User: Which surface of the Asticcacaulis polyketide cyclase/dehydrase does this antibody Fv cover?

Target: MALKVEKRIGIQTPVDTVYEILQDIEGWVQWSPIHKEAKGKLGFGAPVRFMEHYEGLGDWEINGFVSDWSPLSHIHIGVPKKFYEGSLIRFYELNILSDTACDFAIGAQFSGFLSEREGKKYRSYLREGFAKFAEALKAKAEGTI

Starting Fv: VH: QVQLVQSGAEVKKPGSSVKVSCKASGGLFRRHIYSWVRQAPGQGLEWMGWILAALSETNYAQKFQGRVIITADESSNTAYMELNSLKSEDTAVYYCAKTIFQKISGDYGNPLRITVIWGQGTMVTVSS VL: DIVLTQTPLSLPVSLGDQASISCRSSQSLLNYYGNSNLHWYLQKPGQSPKLLIYKVSNRASGVPDRFSGSGSGTDFTLKISRVEAEDLGVYFCSQSHSPLRVTFGAGTKLELK

Predicted starting complex, target first:
Amino acid sequence: MALKVEKRIGIQTPVDTVYEILQDIEGWVQWSPIHKEAKGKLGFGAPVRFMEHYEGLGDWEINGFVSDWSPLSHIHIGVPKKFYEGSLIRFYELNILSDTACDFAIGAQFSGFLSEREGKKYRSYLREGFAKFAEALKAKAEGTI
Amino acid sequence: QVQLVQSGAEVKKPGSSVKVSCKASGGLFRRHIYSWVRQAPGQGLEWMGWILAALSETNYAQKFQGRVIITADESSNTAYMELNSLKSEDTAVYYCAKTIFQKISGDYGNPLRITVIWGQGTMVTVSS
Amino acid sequence: DIVLTQTPLSLPVSLGDQASISCRSSQSLLNYYGNSNLHWYLQKPGQSPKLLIYKVSNRASGVPDRFSGSGSGTDFTLKISRVEAEDLGVYFCSQSHSPLRVTFGAGTKLELK
């Protein structure tokens, strides 16, 4: 069983508007309140690096790769784990609600005993940061920043 | 229900071009991937490329790079496939198909990509 | 591009026979999630292809349980436990391992002896 930490938000724009913001990973530092660094371009297996900051927790480094994506639908970043420990997936998901509205989710899935313990330890800080990311994405997509 | 209706059969000479249309019914045309697949007589299916109009994105199979142009007209909900420099081996039925990317929220172990809706096909005959 | 090789290209059967069709991929289709995006279609004469099996072993809606899929990595098999007349046609495997590059096998014609 996996541990999932997730925040969802409705965005009153077409899904393509939100996807265009998300697919520009290196542009995230310009609007995301949690990203100090964001490096990478979409490509199957392409490397992605984040340096994130979570209030109360501090900095969190992600060195991963695009494990999957589908235009207008989702971006998944797989984060390799050393020992027998399972996995970490960062996910950015879109669902079309109408021609003018979509649903966005950001989160992390921790799989394997040790990974899930890490997730439980930090989940409240991650939820707060993910909420800030989601709100900033909504504001940028809707043109209020 | 969504249907894909393609233009009629065509007979072409070698060296010419063909443009096949695929009209989609239903909403959200510009936000779905429409693929083109051909099938030579008695042979298998050959993927040619796709378009996603919302992002002005196309992708072509390497075999067809430089000869195929896939476009979309959002006002008419119609995708087009144009194949240039026709040869006799381009004789085939050409299908458009809507590709669905299905995922279950919270189930990140099983992203699903399948082609679920096919047009009726358009026979293109290239005869010398 | 990922090449899918089907065998046999023609499979003559009698009704009630078990049938088995192989699909081999030029590279592993195992993804980070431990799954393979390898699918099976049936195309009957004069018709567009129809999905039978998705992601190796999952039957599409309305597909009878006499159809089953198996395999992993590079080797995949479609089985029909008892062939019926409605099962005749051409079977294709297809892969969508990379989200941007789909390919198909050459097809296997299931036909009466």

Expert: It covers a stretch of β-strands, their adjoining loops and part of a helix. The heavy chain (HC) meets a hydrophobic patch around target Val15, Leu72 and Ile96, bordered by acidic residues. The light chain (LC) reaches target Phe44, Phe65, Trp69 and Ile89. All structures and outcomes here are computed predictions, not measurements. Numbering is sequential along each chain, and residues without an HC or LC prefix belong to the target.

User: Does HC Arg31→Tyr/HC Tyr108→Asp weaken or strengthen the association?

Expert: It is predicted to strengthen it, and this candidate becomes the running best. In CDR-H1, HC Arg31 touches Val15 and Leu72 and forms salt bridges with Asp16 and Asp99. Tyrosine gives up the bridges but adds Pro14, Ile96 and a hydrogen bond to the Asp99 backbone. In CDR-H3, HC 108 loses its contact with Lys4. The ring plausibly suits the hydrophobic patch, though neither mutation is tested alone.

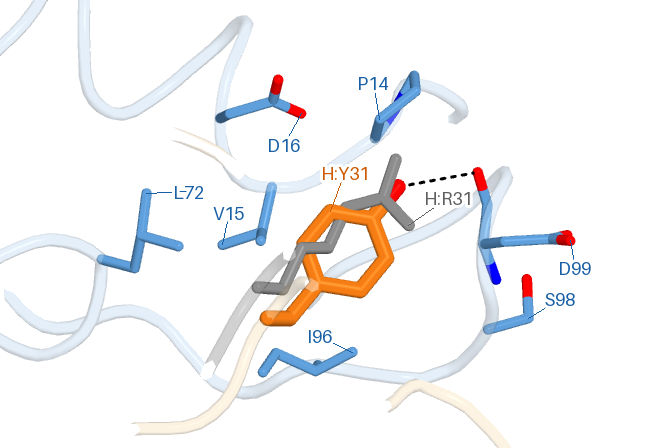
HC Arg31→Tyr, with the old side chain gray, the new one orange, and target residues including Val15, Leu72 and Ile96 blue. Dashes in these pictures mark polar contacts in a single prediction; only those that persist from model to model count as bonds in the text.

User: After HC Tyr31→Lys/HC Phe101→His/LC Tyr32→Phe/LC Tyr33→Asn, does the binder attach better?

Expert: No, it is predicted to attach far less well. In the running best, HC Tyr31 covers the hydrophobic patch and HC Phe101 rests against Ser70, Ser73 and His74. In CDR-L1, LC Tyr32 hydrogen-bonds to the backbone of Val79 and Leu88, and LC Tyr33 to Ser67 and His76. Removing those hydroxyls could be costly, but the candidate cannot be placed reliably, so its contacts are unknown.

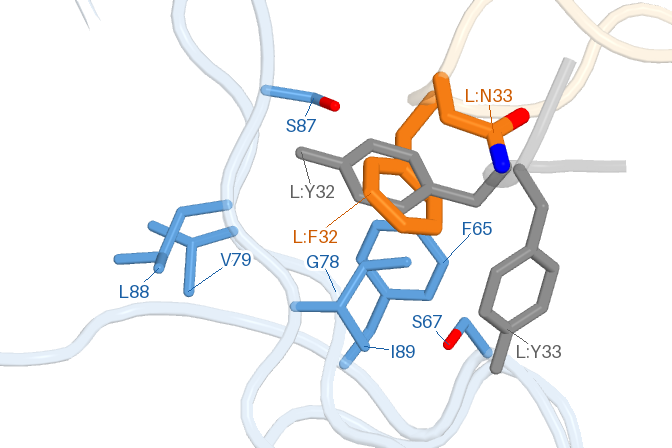
LC Tyr32→Phe/LC Tyr33→Asn with target Phe65, Ser67 and Ile89.

User: Say what HC Leu52→Met/HC Gly109→Ala/LC Tyr32→Phe/LC Tyr33→Phe does to the interaction.

Expert: It greatly loosens the modelled interaction. Beforehand, HC Leu52 in CDR-H2 lies against Pro71 and Leu72, while HC Gly109 grazes Gln109. Both LC positions keep their rings but lose their hydroxyls, again hinting that those groups matter. With no dependable pose, the HC mutations cannot be ruled out.

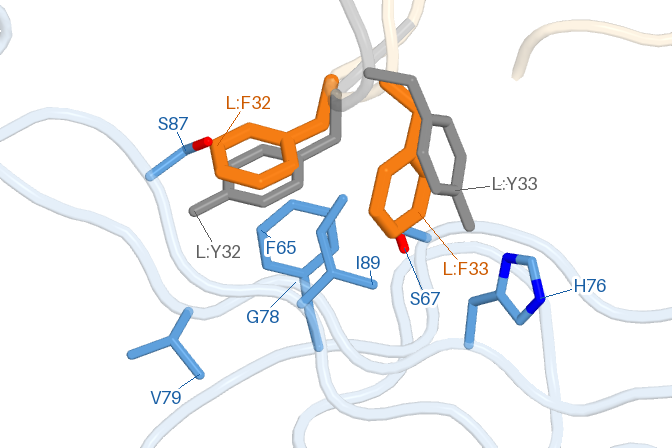
LC Tyr32→Phe/LC Tyr33→Phe with target Phe65, Ser67 and His76.

User: Is the association weaker or stronger with HC Ser105→Tyr?

Expert: Stronger in the prediction, making this the running best. The serine in CDR-H3 hydrogen-bonds to Arg8 and Glu93. Tyrosine instead lies against Arg8, Asp103 and Ala105 and hydrogen-bonds to Asp103. Nearby, HC Lys103 gains salt bridges with Glu6 and Glu93, although it approaches the like-charged Lys4 and loses its bond to the Leu94 backbone. The benefit probably reflects both the ring's wider reach and these neighbouring adjustments.

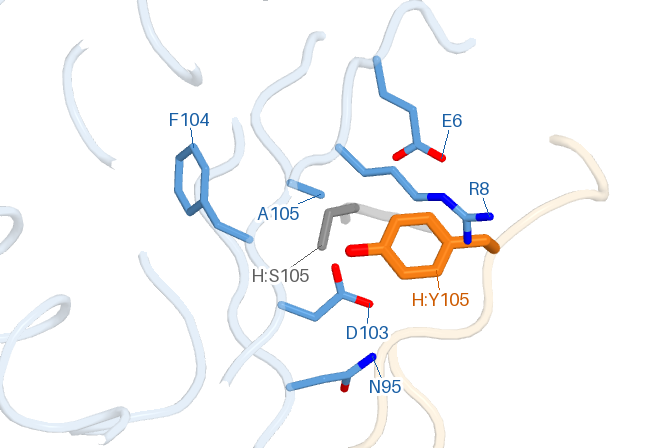
HC Ser105→Tyr with target Arg8, Asp103 and Ala105, the old binder overlaid on the new pose.

User: Does HC Gly109→Thr make the binder attach better?

Expert: No, predicted attachment is about as before, so glycine stays. Either residue only brushes Lys4 and Gln109. Elsewhere, HC Ala54 gains contact with Asp16, and LC Tyr32 exchanges Pro80 for Ile89. The added side chain seems to find little to grip.

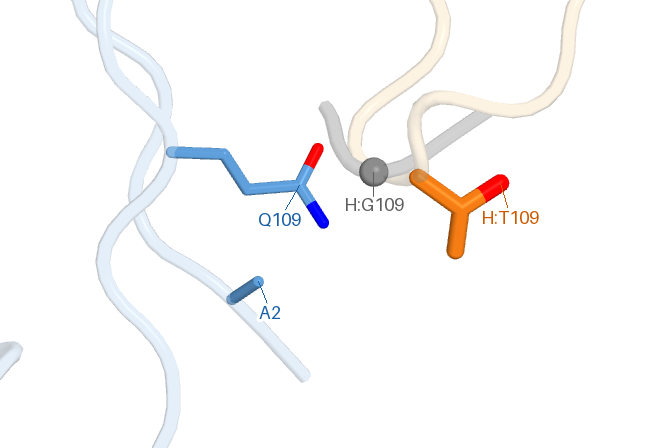
HC Gly109→Thr with target Ala2 and Gln109.

User: What does LC Pro99→Phe do to the interaction?

Expert: It loosens the predicted interaction sharply. This CDR-L3 proline only skims Trp69, whereas phenylalanine presses against Phe44, Trp69 and Pro71. Those added contacts do not explain the loss. Proline restricts the backbone, so it may hold the loop in a useful shape.

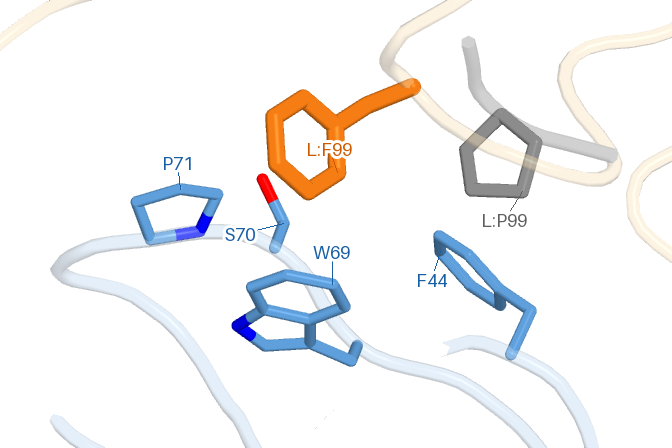
LC Pro99→Phe with target Phe44, Trp69 and Pro71.

User: Does HC Lys103→Thr/LC Tyr32→Val weaken or strengthen the association?

Expert: It is expected to weaken it greatly. HC Thr103 hydrogen-bonds to Arg8 and Asn95 but cannot keep lysine's salt bridges to Glu6 and Glu93, and HC Tyr105 comes away from Asp103 and Ala105. LC Val32 touches Phe65, Gly78 and Pro80, as tyrosine does. That points toward CDR-H3, although the smaller valine may also contribute.

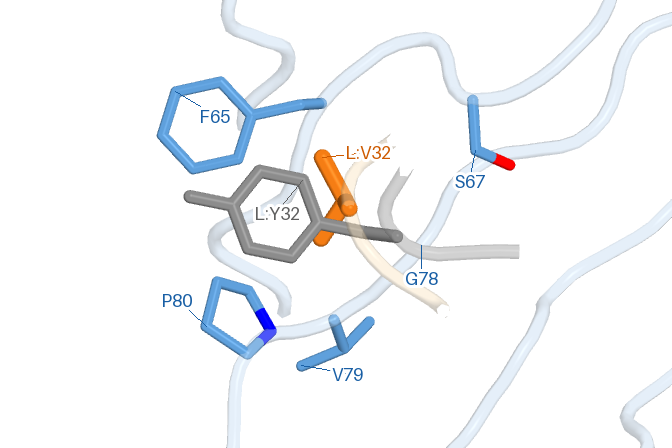
LC Tyr32→Val with target Phe65, Gly78 and Pro80, the old binder overlaid on the new pose.

User: Is attachment better after HC Leu28→Ile/HC Arg30→Lys?

Expert: No, it is predicted to be much poorer. In CDR-H1, HC Leu28 sits against Ile96, Ser98 and Asp99, and HC Arg30 forms a salt bridge with Asp16. Neither replacement holds a stable contact, and HC Tyr105 loses Ala105. Both mutations look conservative, but isoleucine branches nearer the backbone and lysine lacks arginine's broad guanidinium group, so shape may matter at either site.

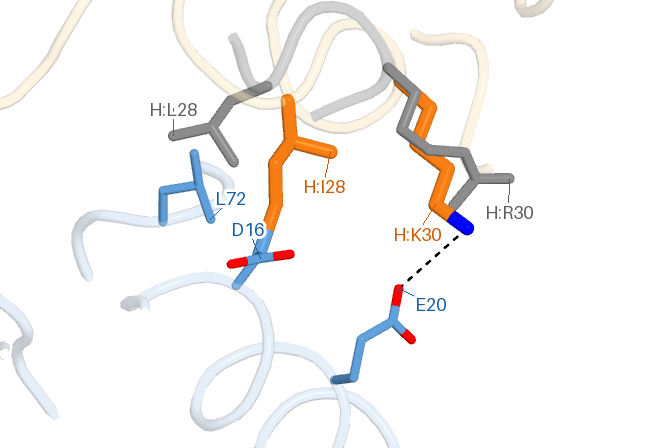
HC Leu28→Ile/HC Arg30→Lys with target Asp16, Glu20 and Leu72, the old binder overlaid on the new pose.

User: Say how HC Tyr31→Lys/HC Phe101→His/HC Lys103→His/HC Tyr105→Ser affects the interaction.

Expert: The computed interaction is far looser, and the pose shifts. HC Lys31 keeps only Ile96, and HC His101 only His74. HC His103 trades salt bridges for hydrogen bonds to Ser73, while HC Ser105 returns to bonding with Arg8 and Glu93. Losing the packing of both tyrosines is a likely contributor, but the effects cannot be separated.

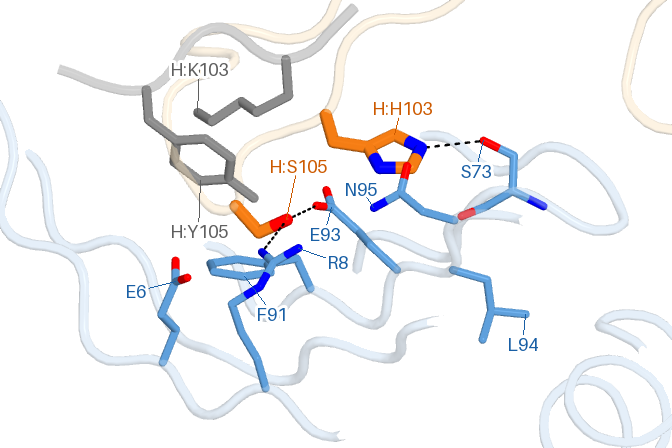
HC Lys103→His/HC Tyr105→Ser with target Arg8, Ser73 and Glu93, the old binder overlaid on the new pose.

User: Does HC Glu57→Met/HC Phe101→Arg/HC Lys103→Phe/LC Ser98→Gln weaken or strengthen the association?

Expert: It strengthens the predicted association and becomes the running best. HC Met57 settles against Pro71, which glutamate hardly reaches. HC Arg101 leaves His74 but adds a hydrogen bond to Ser70. HC Phe103 lies against His74 and Glu93 and keeps the backbone bond to Asn95, shedding both lysine's salt bridges and its like-charge approach to Lys4. LC Gln98 just reaches Phe44, where serine has no lasting contact, and HC Tyr105 moves its hydrogen bond to Glu93. Better packing and less repulsion may outweigh the lost bridges, but no single mutation can take the credit.

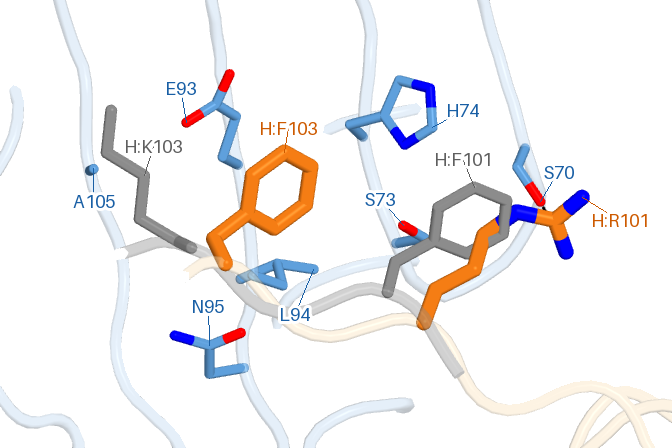
HC Lys103→Phe/HC Phe101→Arg with target Ser70, His74 and Glu93.

User: With HC Leu28→Tyr, does the binder attach better?

Expert: No, modelled attachment is about the same, so leucine stays. Tyrosine keeps the contacts with Ile96, Ser98 and Asp99 and adds a hydrogen bond to the Leu97 backbone. The site apparently accepts a ring, while the new bond may merely replace one to water.

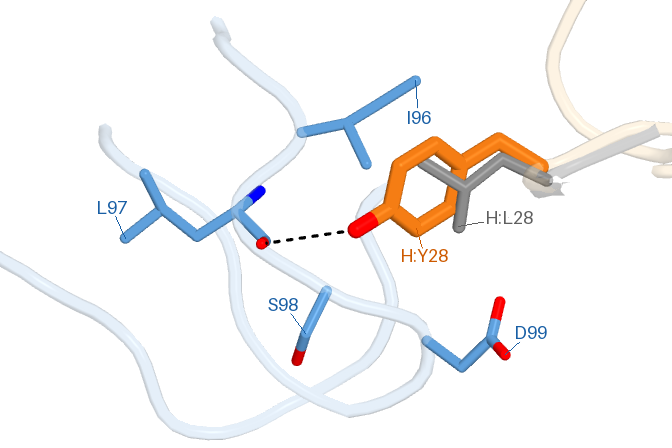
HC Leu28→Tyr with target Ile96, Leu97, Ser98 and Asp99.

User: What does HC Ala54→Ser do to the interaction?

Expert: Nothing notable; the predicted interaction holds, and alanine is kept. Both small side chains rest against Asp16 from CDR-H2, and the hydroxyl gains no hydrogen bond to the target.

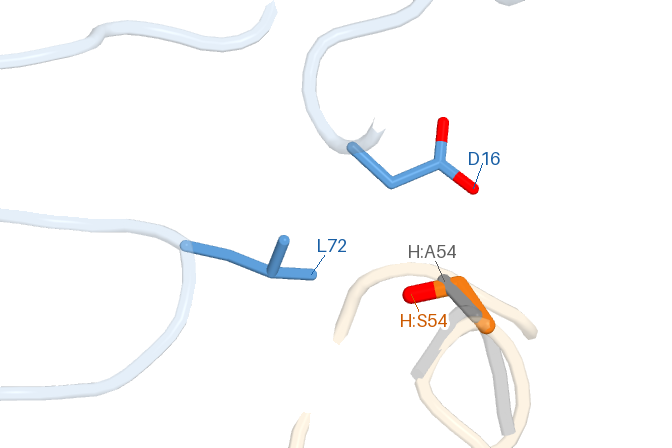
HC Ala54→Ser with target Asp16 and Leu72.

User: Is the association weaker or stronger with HC His32→Val/HC Ala54→Tyr/LC Tyr33→Trp/LC His97→Gln?

Expert: Far weaker, by prediction. HC 32 loses Ile96 and LC 97 loses Phe44. HC Tyr54 reaches beyond Asp16 to Tyr19, Glu20 and Leu72, while LC Trp33 keeps Ile89 and exchanges Ser87 for His76 and Gln109. The binder shifts, with HC Leu52 leaving Pro71 and HC Leu55 leaving Tyr19 and Glu20. The bulkier residues may gain their contacts at their neighbours' expense.

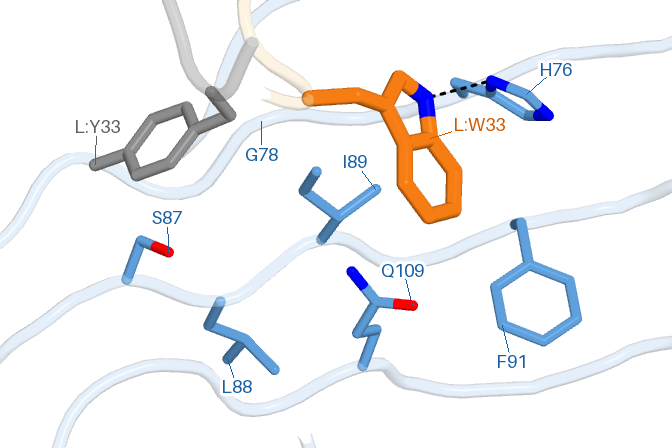
LC Tyr33→Trp with target His76, Ile89 and Gln109.

User: After HC Tyr31→Asp/HC His32→Tyr/LC Tyr32→His/LC Tyr33→Ala, does the binder attach better?

Expert: No, it is expected to attach far less well. In the running best, HC Tyr31 and HC His32 share Ile96, LC Tyr32 meets Phe65, and LC Tyr33 meets Ser87 and Ile89. Aspartate seems ill suited to a hydrophobic patch with an acidic rim, and alanine removes a whole ring. No trustworthy pose emerges to check either explanation.

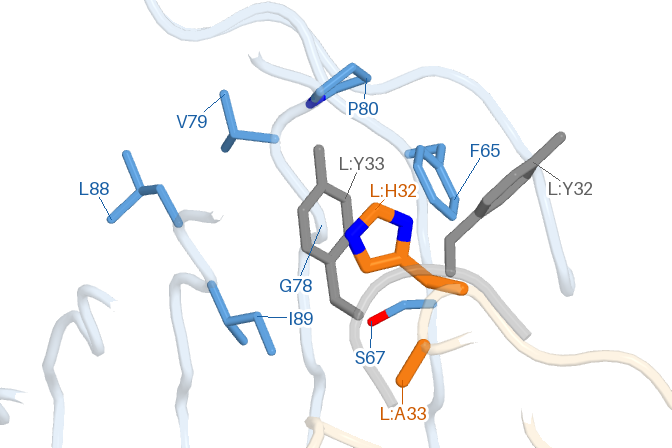
LC Tyr32→His/LC Tyr33→Ala with target Phe65, Ser67 and Ile89.

User: Which design is best overall?

Expert: The one carrying HC Arg31→Tyr/HC Glu57→Met/HC Phe101→Arg/HC Lys103→Phe/HC Ser105→Tyr/HC Tyr108→Asp/LC Ser98→Gln. It is predicted to bind far better than the start, with a confidently modelled interface.

Final Fv: VH: QVQLVQSGAEVKKPGSSVKVSCKASGGLFRYHIYSWVRQAPGQGLEWMGWILAALSMTNYAQKFQGRVIITADESSNTAYMELNSLKSEDTAVYYCAKTIRQFIYGDDGNPLRITVIWGQGTMVTVSS VL: DIVLTQTPLSLPVSLGDQASISCRSSQSLLNYYGNSNLHWYLQKPGQSPKLLIYKVSNRASGVPDRFSGSGSGTDFTLKISRVEAEDLGVYFCSQSHQPLRVTFGAGTKLELK

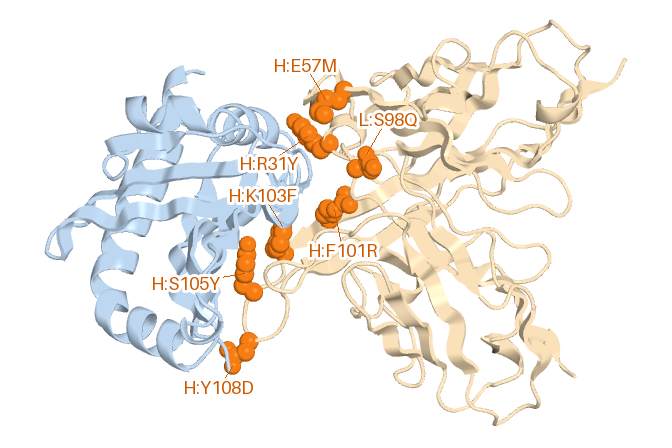
The final complex, target pale blue and binder pale orange, with side chains that differ from the start as orange spheres.

User: What does this target want from a binder?

Expert: The predictions favor broad hydrophobic and aromatic packing, supported by polar anchors. HC Tyr31 covers Pro14, Val15, Leu72 and Ile96, flanked by leucine or tyrosine at HC 28, HC His32, and HC Arg30 paired with Asp16. Nonpolar HC Leu52, HC Leu55 and HC Met57 surround Pro71 and Leu72, with a small residue at HC 54. In CDR-H3, the favored combination is HC Arg101 at Ser70, HC Phe103 at His74 and HC Tyr105 at Arg8, the last being the only gain shown in isolation.

On the light chain, they favor keeping LC Tyr32 and LC Tyr33 over Phe65 and Ile89, LC His97 and LC Leu100 at Phe44, and LC Asn37 and LC Lys55 as polar partners for Asp68.

They disfavor phenylalanine in place of LC Pro99. From combined mutations only, they also argue against lysine or aspartate at HC 31, threonine or histidine at HC 103, HC Ile28 together with HC Lys30, and replacing those CDR-L1 tyrosines.